Side-chain requirements for a nanobody against spermidine N(1)-acetyltransferase

The site studied on this Actinomycetes spermidine N(1)-acetyltransferase posed a problem of mixed chemistry. Its helices, strands and loops placed tryptophans and leucines among many acidic and basic side chains. A binder had to cover the nonpolar surface without stripping water from charged groups that it could not supply with a partner.

Target sequence: MMHDRRSLAPAAELPLETKRLRLRLHDADDAGWLHELYSRPDVARYLLDEPWTEDVTRDKLAERLARTGLDEDRGALALVIEHEGVAIGDVALWLTDHEHRQGEIGWVLDPAHGGRGLATEAVRAVLTLGFEHYTLHRVTAQMDARNSASAALARRVGFRLEAHHVQDWFSKGEWTDTLIYALLASEYVGAGRSAGTSGPLG

Starting nanobody: QVQLVEYGGGSVQAGGYLRLSCVASGSTFRIPLMGWYRQAPGKERELVASITSAGFTFYADSVKGRFTISRDNAKNTVYLQMNSLKPEDTAVYYCAASFNVLEGYKYWGQGTQVTVSS

Computed backbone of the complex, before any changes:
């Protein structure tokens, strides 16, 4: 079947364009802004890492450069969130079970750009890609329970809280709680795609 | 909690080979990302290779073509085949596991020494 291979694992068209954002692949020039963002204690407070050093940044960028899609040859997609030409954070979607089409999403936004719905807009675009293009069955997101902004974002995009693990992680000198959110393909409400369709093709 | 234990370190002459393994134990059956880091004396720890639970790999440029990472999900074990070893590969090698491809590694092994003599 000539279309079976193309429809089973087609490459995503990147960058993604949203109302206000451009979501693009990483490039080598991202080291500077990634280090500036991830080295800040306020950004790293609820992440698993300590604030990033330049060497950690180099290693993490090298991995991000290879994370270009969820097709058969790649298992992760790492995108830069650009607003008005400026990198303000990143978002990633990666396979946790390729055979059964499960993934996980994570995001970090510069707090200076927070409170404007930009992270929500980016996460929605990536979820649309995951469910509609890559046909994922299930996507999870997990976070420190104190990260109320990320928890609120998860709820806004339709994630359902599945677990609250009490003091299950020792991080940065203290015991912390983990929230696990999940979203099934059957629960997902695609924004924009059904509103912009050119009509049924059959 | 996940615990990681490395095996297979040792001493070899330049041009030789070693195979490291890392056994993960605990309640987690499928770890999204596992990797190997190394730390040479007087240097910062650096990423060598990583592999997702779905089998997708990454290699640092310094080891591409010489090292191969693989995993056996049924045994919760990750391997690093190190061929064409060079003295600059001498380091303590650490197994690491992450539940988040975007950020750092949550669990670390105690490390195993690899020494490559010229």
């Amino acid at each position: 079947m000539m279309h079976d291979r193309r429809s089973l694992a087609p490459a995503a068209e990147l960058p993604l364009e949203t109302k206000r954002l451009r979501l693009r692949l990483h490039d080598a020039d991202d080291a500077g802004w990634l280090h500036e963002l991830y080295s800040r204690p306020d950004v790293a407070r609820y992440l698993l890492d300590e604030p990033w050093t330049e060497d950690v940044t180099r290693d993490k960028l090298a991995e991000r450069l290879a994370r270009t899609g969820l097709d058969e040859d790649r298992g992760a997609l790492a995108l830069v969130i650009e607003h008005e030409g400026v990198a303000i954070g990143d978002v990633a979607l990666w396979l946790t079970d390729h055979e059964h089409r499960q993934g996980e999403i994570g995001w970090v936004l510069d707090p200076a750009h927070g409170g404007r719905g930009l992270a929500t807009e980016a996460v929605r675009a990536v979820l649309t890609l995951g469910f509609e293009h890559y046909t994922l069955h299930r996507v999870t997101a997990q976070m420190d329970a104190r990260n109320s902004a990320s928890a609120a974002l998860a709820r806004r995009v339709g994630f359902r809280l599945e677990a609250h693990h009490v003091q299950d992680w020792f991080s940065k000198g203290e015991w912390t709680d983990t929230l696990i959110y999940a979203l099934l393909a059957s629960e997902y409400v695609g924004a924009g795609r059904s509103a912009g369709t050119s009509g049924p093709l059959g | 909690q996940v615990q990681l234990v490395e095996y297979g370190g040792g001493s070899v002459q330049a041009g030789g080979y070693l195979r490291l393994s890392c056994v993960a134990s605990g309640s987690t059956f499928r770890i999204p990302l596992m990797g190997w880091y190394r730390q040479a004396p007087g240097k910062e720890r650096e990423l060598v290779a990583s592999i997702t639970s779905a089998g997708f790999t990454f290699y640092a440029d310094s080891v591409k073509g010489r090292f191969t990472i693989s995993r056996d999900n049924a045994k919760n074990t990750v391997y690093l085949q190190m061929n064409s070893l060079k003295p600059e590969d001498t380091a303590v090698y650490y197994c690491a596991a992450s539940f988040n491809v975007l950020e750092g590694y949550k669990y670390w092994g105690q490390g195993t020494q690899v020494t490559v003599s010229s």

All structures and changes in binding described here came from prediction, and none was measured. Residues were numbered sequentially along each chain, without an antibody numbering scheme.

In the starting model, the binder's CDR3 loop reached from the target's Leu48 to its Trp94 and Trp107. CDR2 lay against the target's Glu63 helix and Asp73–Gly75 loop, while Arg30 of CDR1 formed a salt bridge with the target's Asp97. Each mutant was made from the best design so far and compared with it.

(1) N100D with Y105F likely made the nanobody a far looser binder. Its Asn100 had rested on the target's Trp94, and its Tyr105 had hydrogen-bonded to the target's Glu63. No reliable pose emerged for the mutant. Either a charge beside the indole ring or the loss of the tyrosine hydroxyl could have been responsible. The starting design was retained.

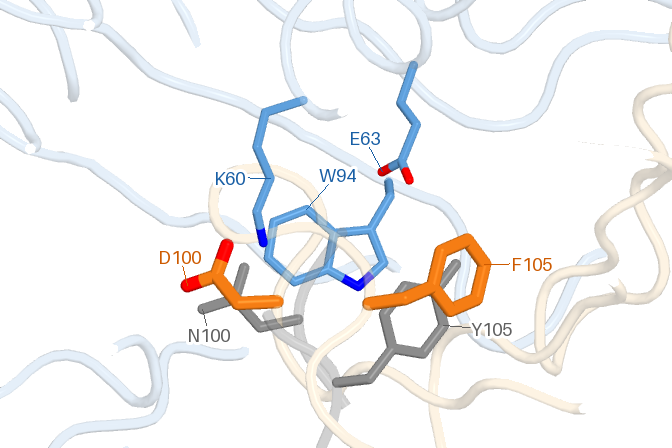
Y105F and N100D near the target's Lys60, Glu63 and Trp94, with old side chains in gray, new ones in orange and target residues in blue. Dashes in these pictures mark polar contacts in a single prediction; a bond that most other predictions lack is treated as absent in the text.

(2) Together, S50G, S53A, F56V and L102V were predicted to be strongly detrimental and were discarded. The binder's Ser50 and Ser53 had hydrogen-bonded to the target's Glu63 and Thr96 backbone, respectively. Its Phe56 had covered the target's Asp73–Gly75 loop and Leu95, and its Leu102 had packed against the target's Ala92, Gly106 and Trp107. Removing two hydroxyls and shrinking two nonpolar groups left no credible complex, and no one change could be blamed.

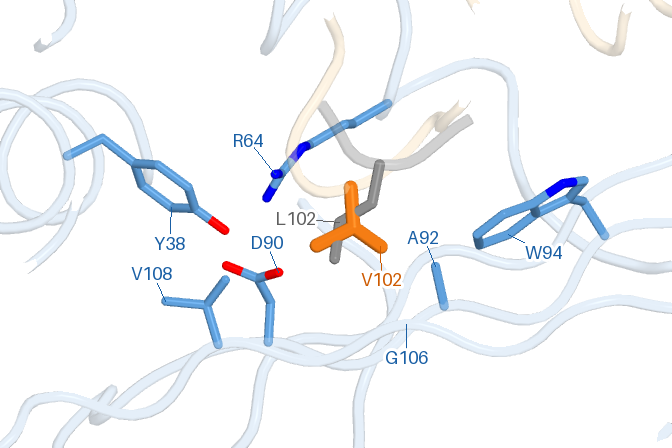
L102V among the target's Tyr38, Arg64, Ala92, Trp94 and Gly106.

(3) P32Q and F58T made the binder bind better in the prediction, and both were carried forward. Gln32, like the proline before it, only grazed the target. Thr58 gave up the phenylalanine's packing on the target's Ala62 and Glu63, instead touching Ala66 and hydrogen-bonding to Arg67. The binder's Gln1 and Arg30 also reached the target's Trp169. This mutant alone could not apportion the gain.

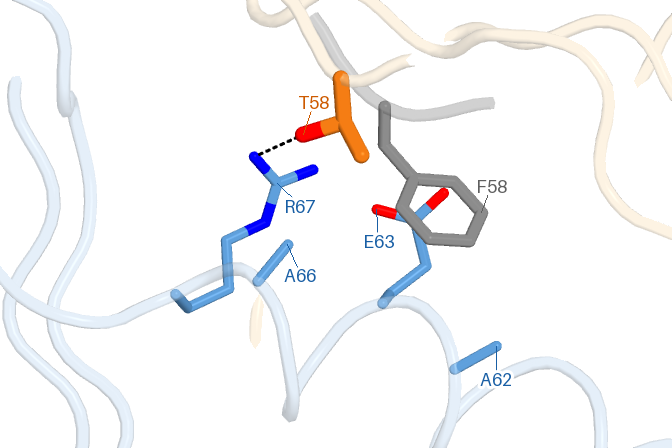
F58T beside the target's Ala62, Glu63, Ala66 and Arg67.

(4) With F56L and L102T, the binder was expected to hold the target far less firmly, and neither was kept. No convincing pose replaced the one in which the binder's Phe56 lay on the target's Arg74, Gly75, Leu95 and His98, and its Leu102 on Ala92, Gly106 and Trp107. Both positions had now been shortened together twice, suggesting that at least one needed its full nonpolar bulk.

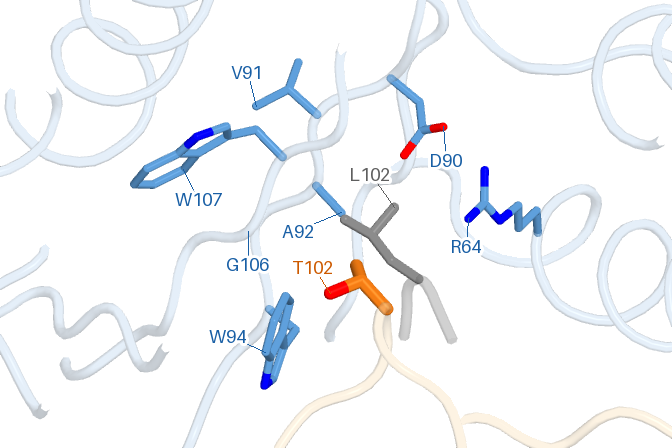
L102T among the target's Arg64, Asp90, Ala92, Trp94 and Trp107.

(5) The reversion T58F likely produced a far tighter binder, which became the best design so far. The restored ring packed on the target's Ala66, while the binder's hydrogen bonds to Arg67, from Thr58 and Ser50, disappeared. Covering this helix face was apparently worth more than those exposed polar bonds. Because only P32Q now distinguished the design from the start, the earlier gain could be assigned to Gln32, which here hydrogen-bonded to the target's Trp94 and Glu104.

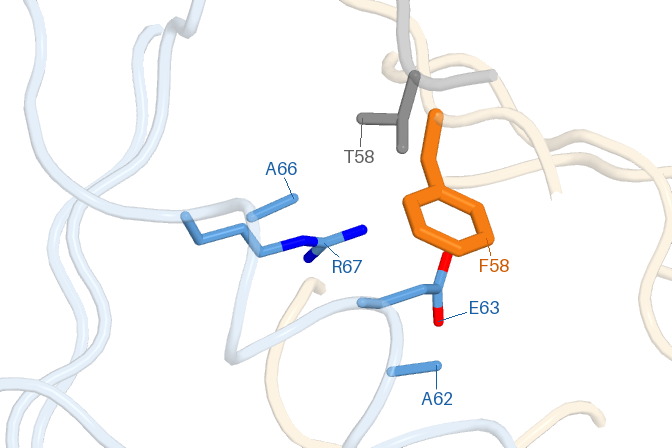
T58F beside the target's Ala62, Glu63, Ala66 and Arg67.

(6) The computed verdict on R30S with A54Y was strongly detrimental, and the pair was dropped. The binder's Arg30 had packed on the target's Leu48, Trp169 and Thr178, hydrogen-bonding to the last, whereas serine made no lasting contact. Tyr54 exchanged alanine's contact with the target's Thr96 for Leu95, Asp97 and His98. The binder's Gln32 lost both hydrogen bonds, so the larger CDR2 footprint may have come at the expense of CDR1.

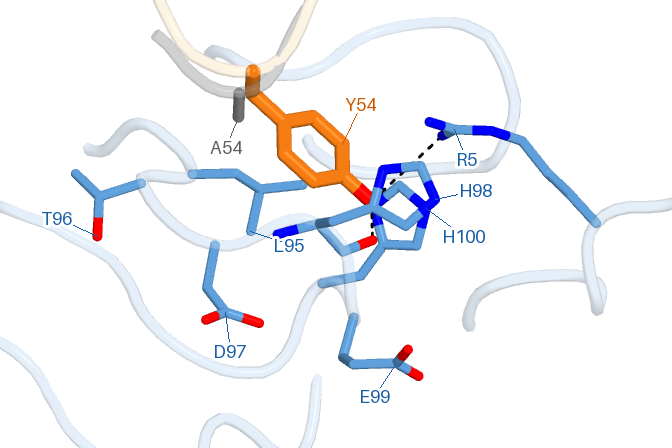
A54Y near the target's Leu95, Thr96, Asp97 and His98.

(7) S50H and F99Y made the modelled nanobody bind much worse and were not adopted. His50 pressed against the target's Glu63 without the hydrogen bond that serine had made, while Tyr99 kept the phenylalanine's contacts with the target's Leu48 and Trp169. The binder's Gln32 again lost its hydrogen bonds. Crowding at the glutamate was a plausible cause, although it was not isolated.

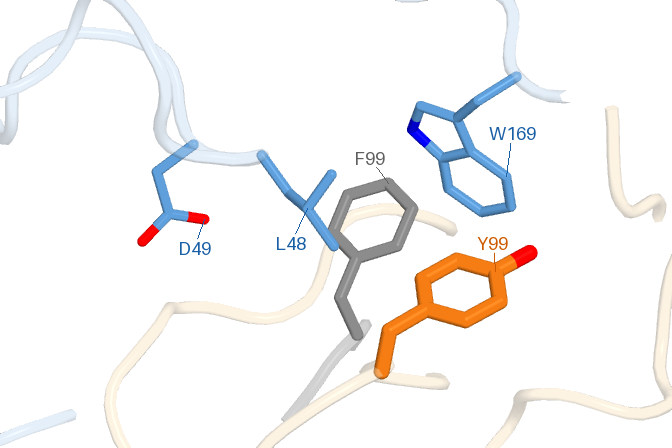
F99Y beside the target's Leu48, Asp49 and Trp169.

(8) With T52L, S98D and V101K, the predicted hold on the target was much weaker, and all three were set aside. Leu52 gained a contact with the target's Gly75, and Asp98, like serine, barely met the target. The binder's Val101 had packed on the target's Arg67 and Trp94, with a backbone hydrogen bond to Lys60. Lysine kept only Trp94 and reached toward Gln142, perhaps because its charge was unwelcome beside the arginine.

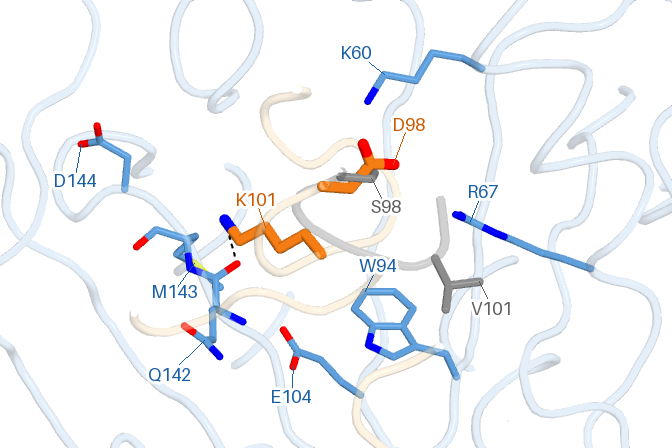
V101K and S98D near the target's Lys60, Arg67, Trp94 and Gln142, with the old binder laid onto the new pose.

(9) L33R with V101Q likely loosened binding greatly, so the best design so far stood. Where the binder's Leu33 had scarcely touched, arginine formed a salt bridge with the target's Glu63 but approached the like charge of Arg67. Gln101 kept valine's packing partners and hydrogen-bonded to that same Arg67. The new polar bonds may not have repaid the repulsion and the cost of shedding water.

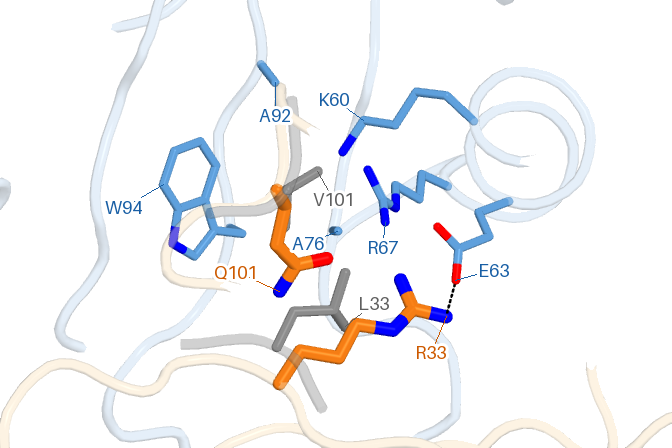
V101Q and L33R near the target's Lys60, Glu63, Arg67 and Trp94.

(10) V101L, E103G and G104A were together computed to be beneficial, and all were carried forward. Leu101 preserved nonpolar packing on the target's Arg67 and Trp94. Gly103 surrendered the glutamate's contacts with the target's Leu47–Asp49 but kept its backbone hydrogen bond to Lys60. Ala104 retained a backbone bond to the target's Asp49 and added packing on Trp52. Removing an acid from beside Asp49 and adding nonpolar surface could both have helped.

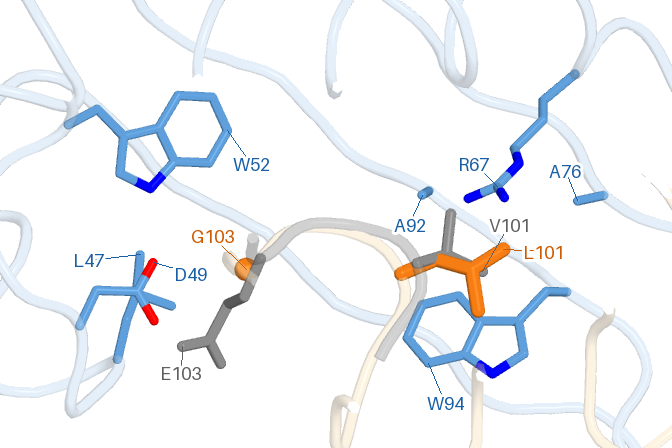
V101L and E103G near the target's Leu47, Asp49, Arg67 and Trp94.

(11) F29S with F99L made no appreciable difference to predicted binding, and the mutant was not taken forward. Ser29 lost the phenylalanine's contact with the target's His165, while Leu99 stayed on the target's Trp169 and also met Leu48. Neither ring appeared essential, although opposing effects could have cancelled.

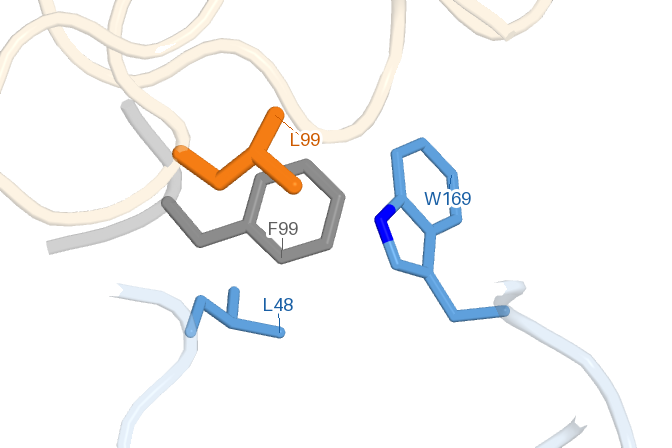
F99L beside the target's Leu48 and Trp169.

(12) With F29W and F99K, the modelled binder held the target less firmly, and both were rejected. Trp29 also failed to keep the contact with the target's His165. Lys99 remained on the target's Trp169 and hydrogen-bonded to Thr178, but the binder's Gln32 lost its bond to Trp94. Since losing the His165 contact had been tolerated before, a charge at the largely nonpolar Trp169 patch was one possible cause.

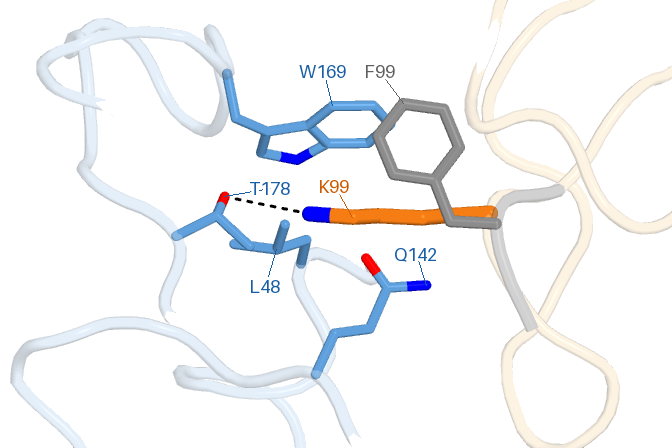
F99K near the target's Leu48, Gln142, Trp169 and Thr178.

(13) S53Y with A104N likely gave a looser binder, which was passed over. Tyr53 brushed the target's Thr96 as lightly as serine had. Asn104 kept alanine's contacts with the target's Asp49 and Trp52 and added Val56, placing an amide against nonpolar groups. The binder's Arg30 and Gln32 lost their respective hydrogen bonds to the target's Thr178 and Trp94, which may also have contributed.

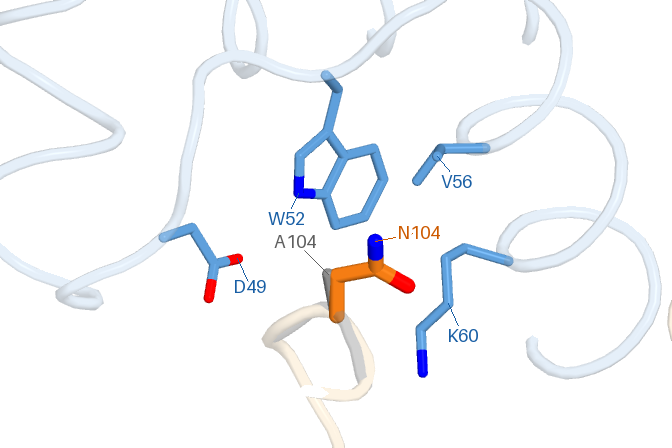
A104N among the target's Asp49, Trp52, Val56 and Lys60.

(14) The combination of S53I and L101I was predicted to be detrimental and was not retained. Ile53 packed on the target's Thr96, which serine had only skimmed. Ile101 kept leucine's contacts with the target's Arg67 and Trp94, adding Ala92 and a backbone hydrogen bond to Lys60. These added contacts did not explain the decline.

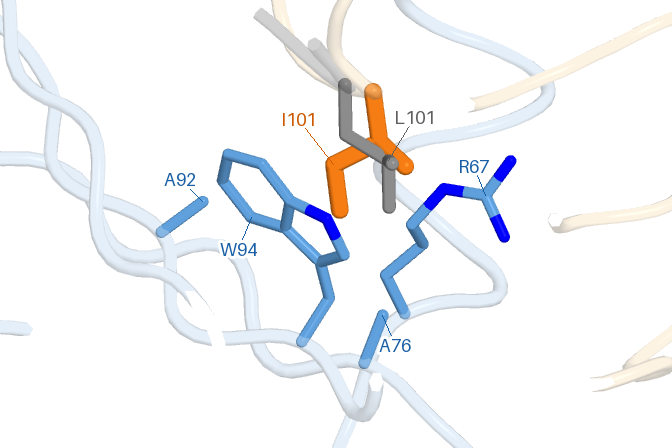
L101I among the target's Arg67, Ala76, Ala92 and Trp94.

(15) Q32K, F99L, K106Q and Y107S improved the computed binding, and all four were kept. Lys32 replaced glutamine's hydrogen bonds to the target's Trp94 and Glu104 with a salt bridge to Glu104. Gln106 exchanged a salt bridge with the target's Asp49 for a hydrogen bond, retaining its contacts with Leu47 and Leu48. Leu99 stayed on the target's Trp169, which the binder's Gln1 now reached as Ser107 largely withdrew. The new charge pair was a reasonable but unproven source of the gain.

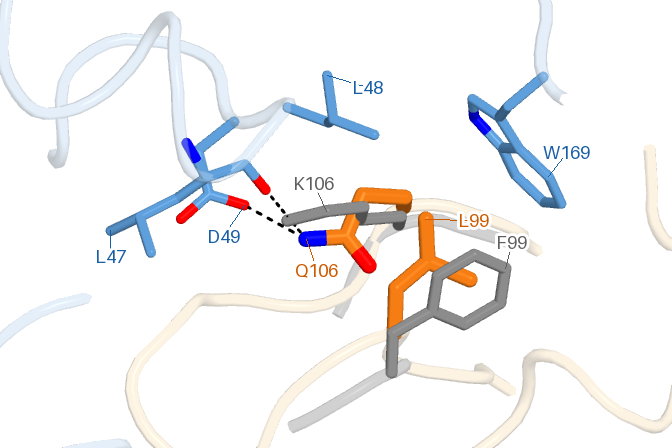
K106Q and F99L near the target's Leu47, Leu48, Asp49 and Trp169.

(16) With A54R and L101D, the binder was expected to grip the target far less firmly, and the pair was discarded. Its Ala54 had rested on the target's Thr96, and its Leu101 on Arg67 and Trp94, but the mutant could not be placed with confidence. Although aspartate might have paired with the arginine, every polar residue tried at binder position 101 had accompanied a large predicted loss, always alongside other mutations.

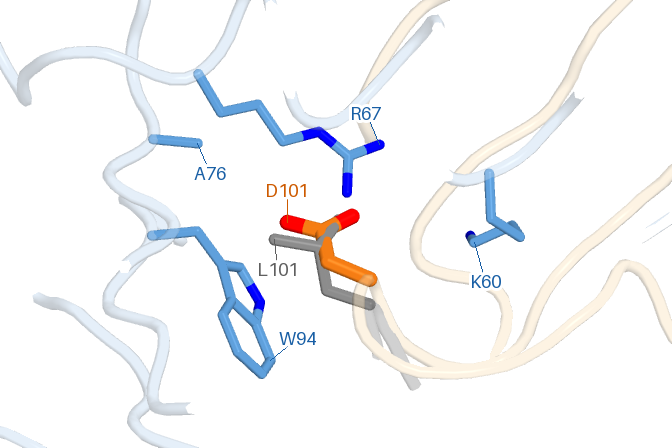
L101D near the target's Lys60, Arg67, Ala76 and Trp94.

(17) S50R, A54N and Y105A likely made a far looser binder and were not kept. The binder's Ser50 and Tyr105 had both hydrogen-bonded to the target's Glu63, and its Ala54 had packed on the target's Thr96. No dependable pose remained. Both hydroxyls were gone, and arginine, despite its complementary charge, may have been too large to take serine's place.

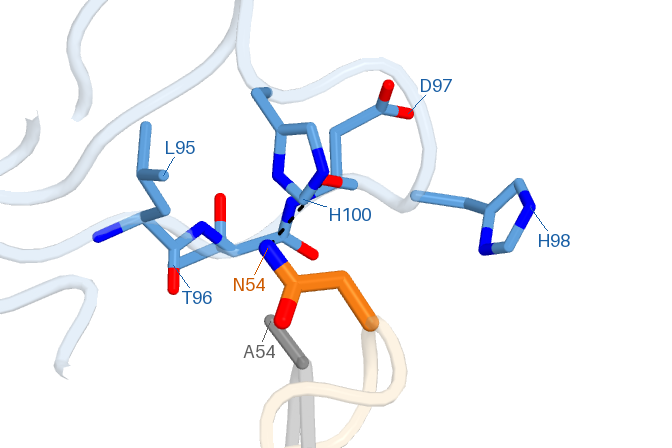
A54N near the target's Leu95, Thr96, Asp97 and His98.

Mutant 15 was the best design overall, with a confidently modelled interface and far better predicted binding than the start. It carried P32K, F99L, V101L, E103G, G104A, K106Q and Y107S.

Final nanobody: QVQLVEYGGGSVQAGGYLRLSCVASGSTFRIKLMGWYRQAPGKERELVASITSAGFTFYADSVKGRFTISRDNAKNTVYLQMNSLKPEDTAVYYCAASLNLLGAYQSWGQGTQVTVSS

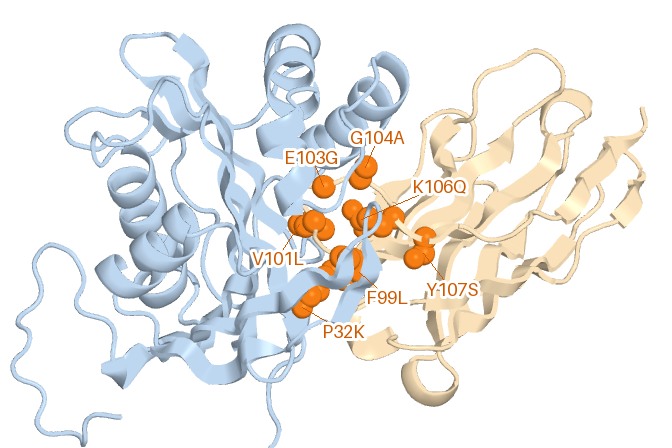
The whole final complex, with the target in pale blue, the binder in pale orange and side chains that differ from the start as orange spheres.

The predictions favored a nonpolar core in CDR3: leucine at binder position 101 against the target's Arg67 and Trp94, leucine at 102 against Ala92, Gly106 and Trp107, and leucine or phenylalanine at 99 against Trp169. Small residues at binder positions 103 and 104 suited backbone bonding to the target's Lys60 and Asp49. In CDR2 they favored phenylalanine at 56, over the target's Asp73–Gly75 loop, and at 58, over the helix bearing Ala66.

The preferred polar groups each had a defined partner: the binder's Ser50 and Tyr105 at the target's Glu63, its Arg30 at Asp168 and Thr178, its Gln106 at Asp49, and its Lys32 or Gln32 at Glu104. Only P32Q and the choice of Phe58 over threonine were isolated, so the other preferences remained inferences. On that footing, the predictions argued against enlarging binder positions 50, 53 and 54, shortening 56 and 102, or placing a polar side chain at 101 or a charge at 99.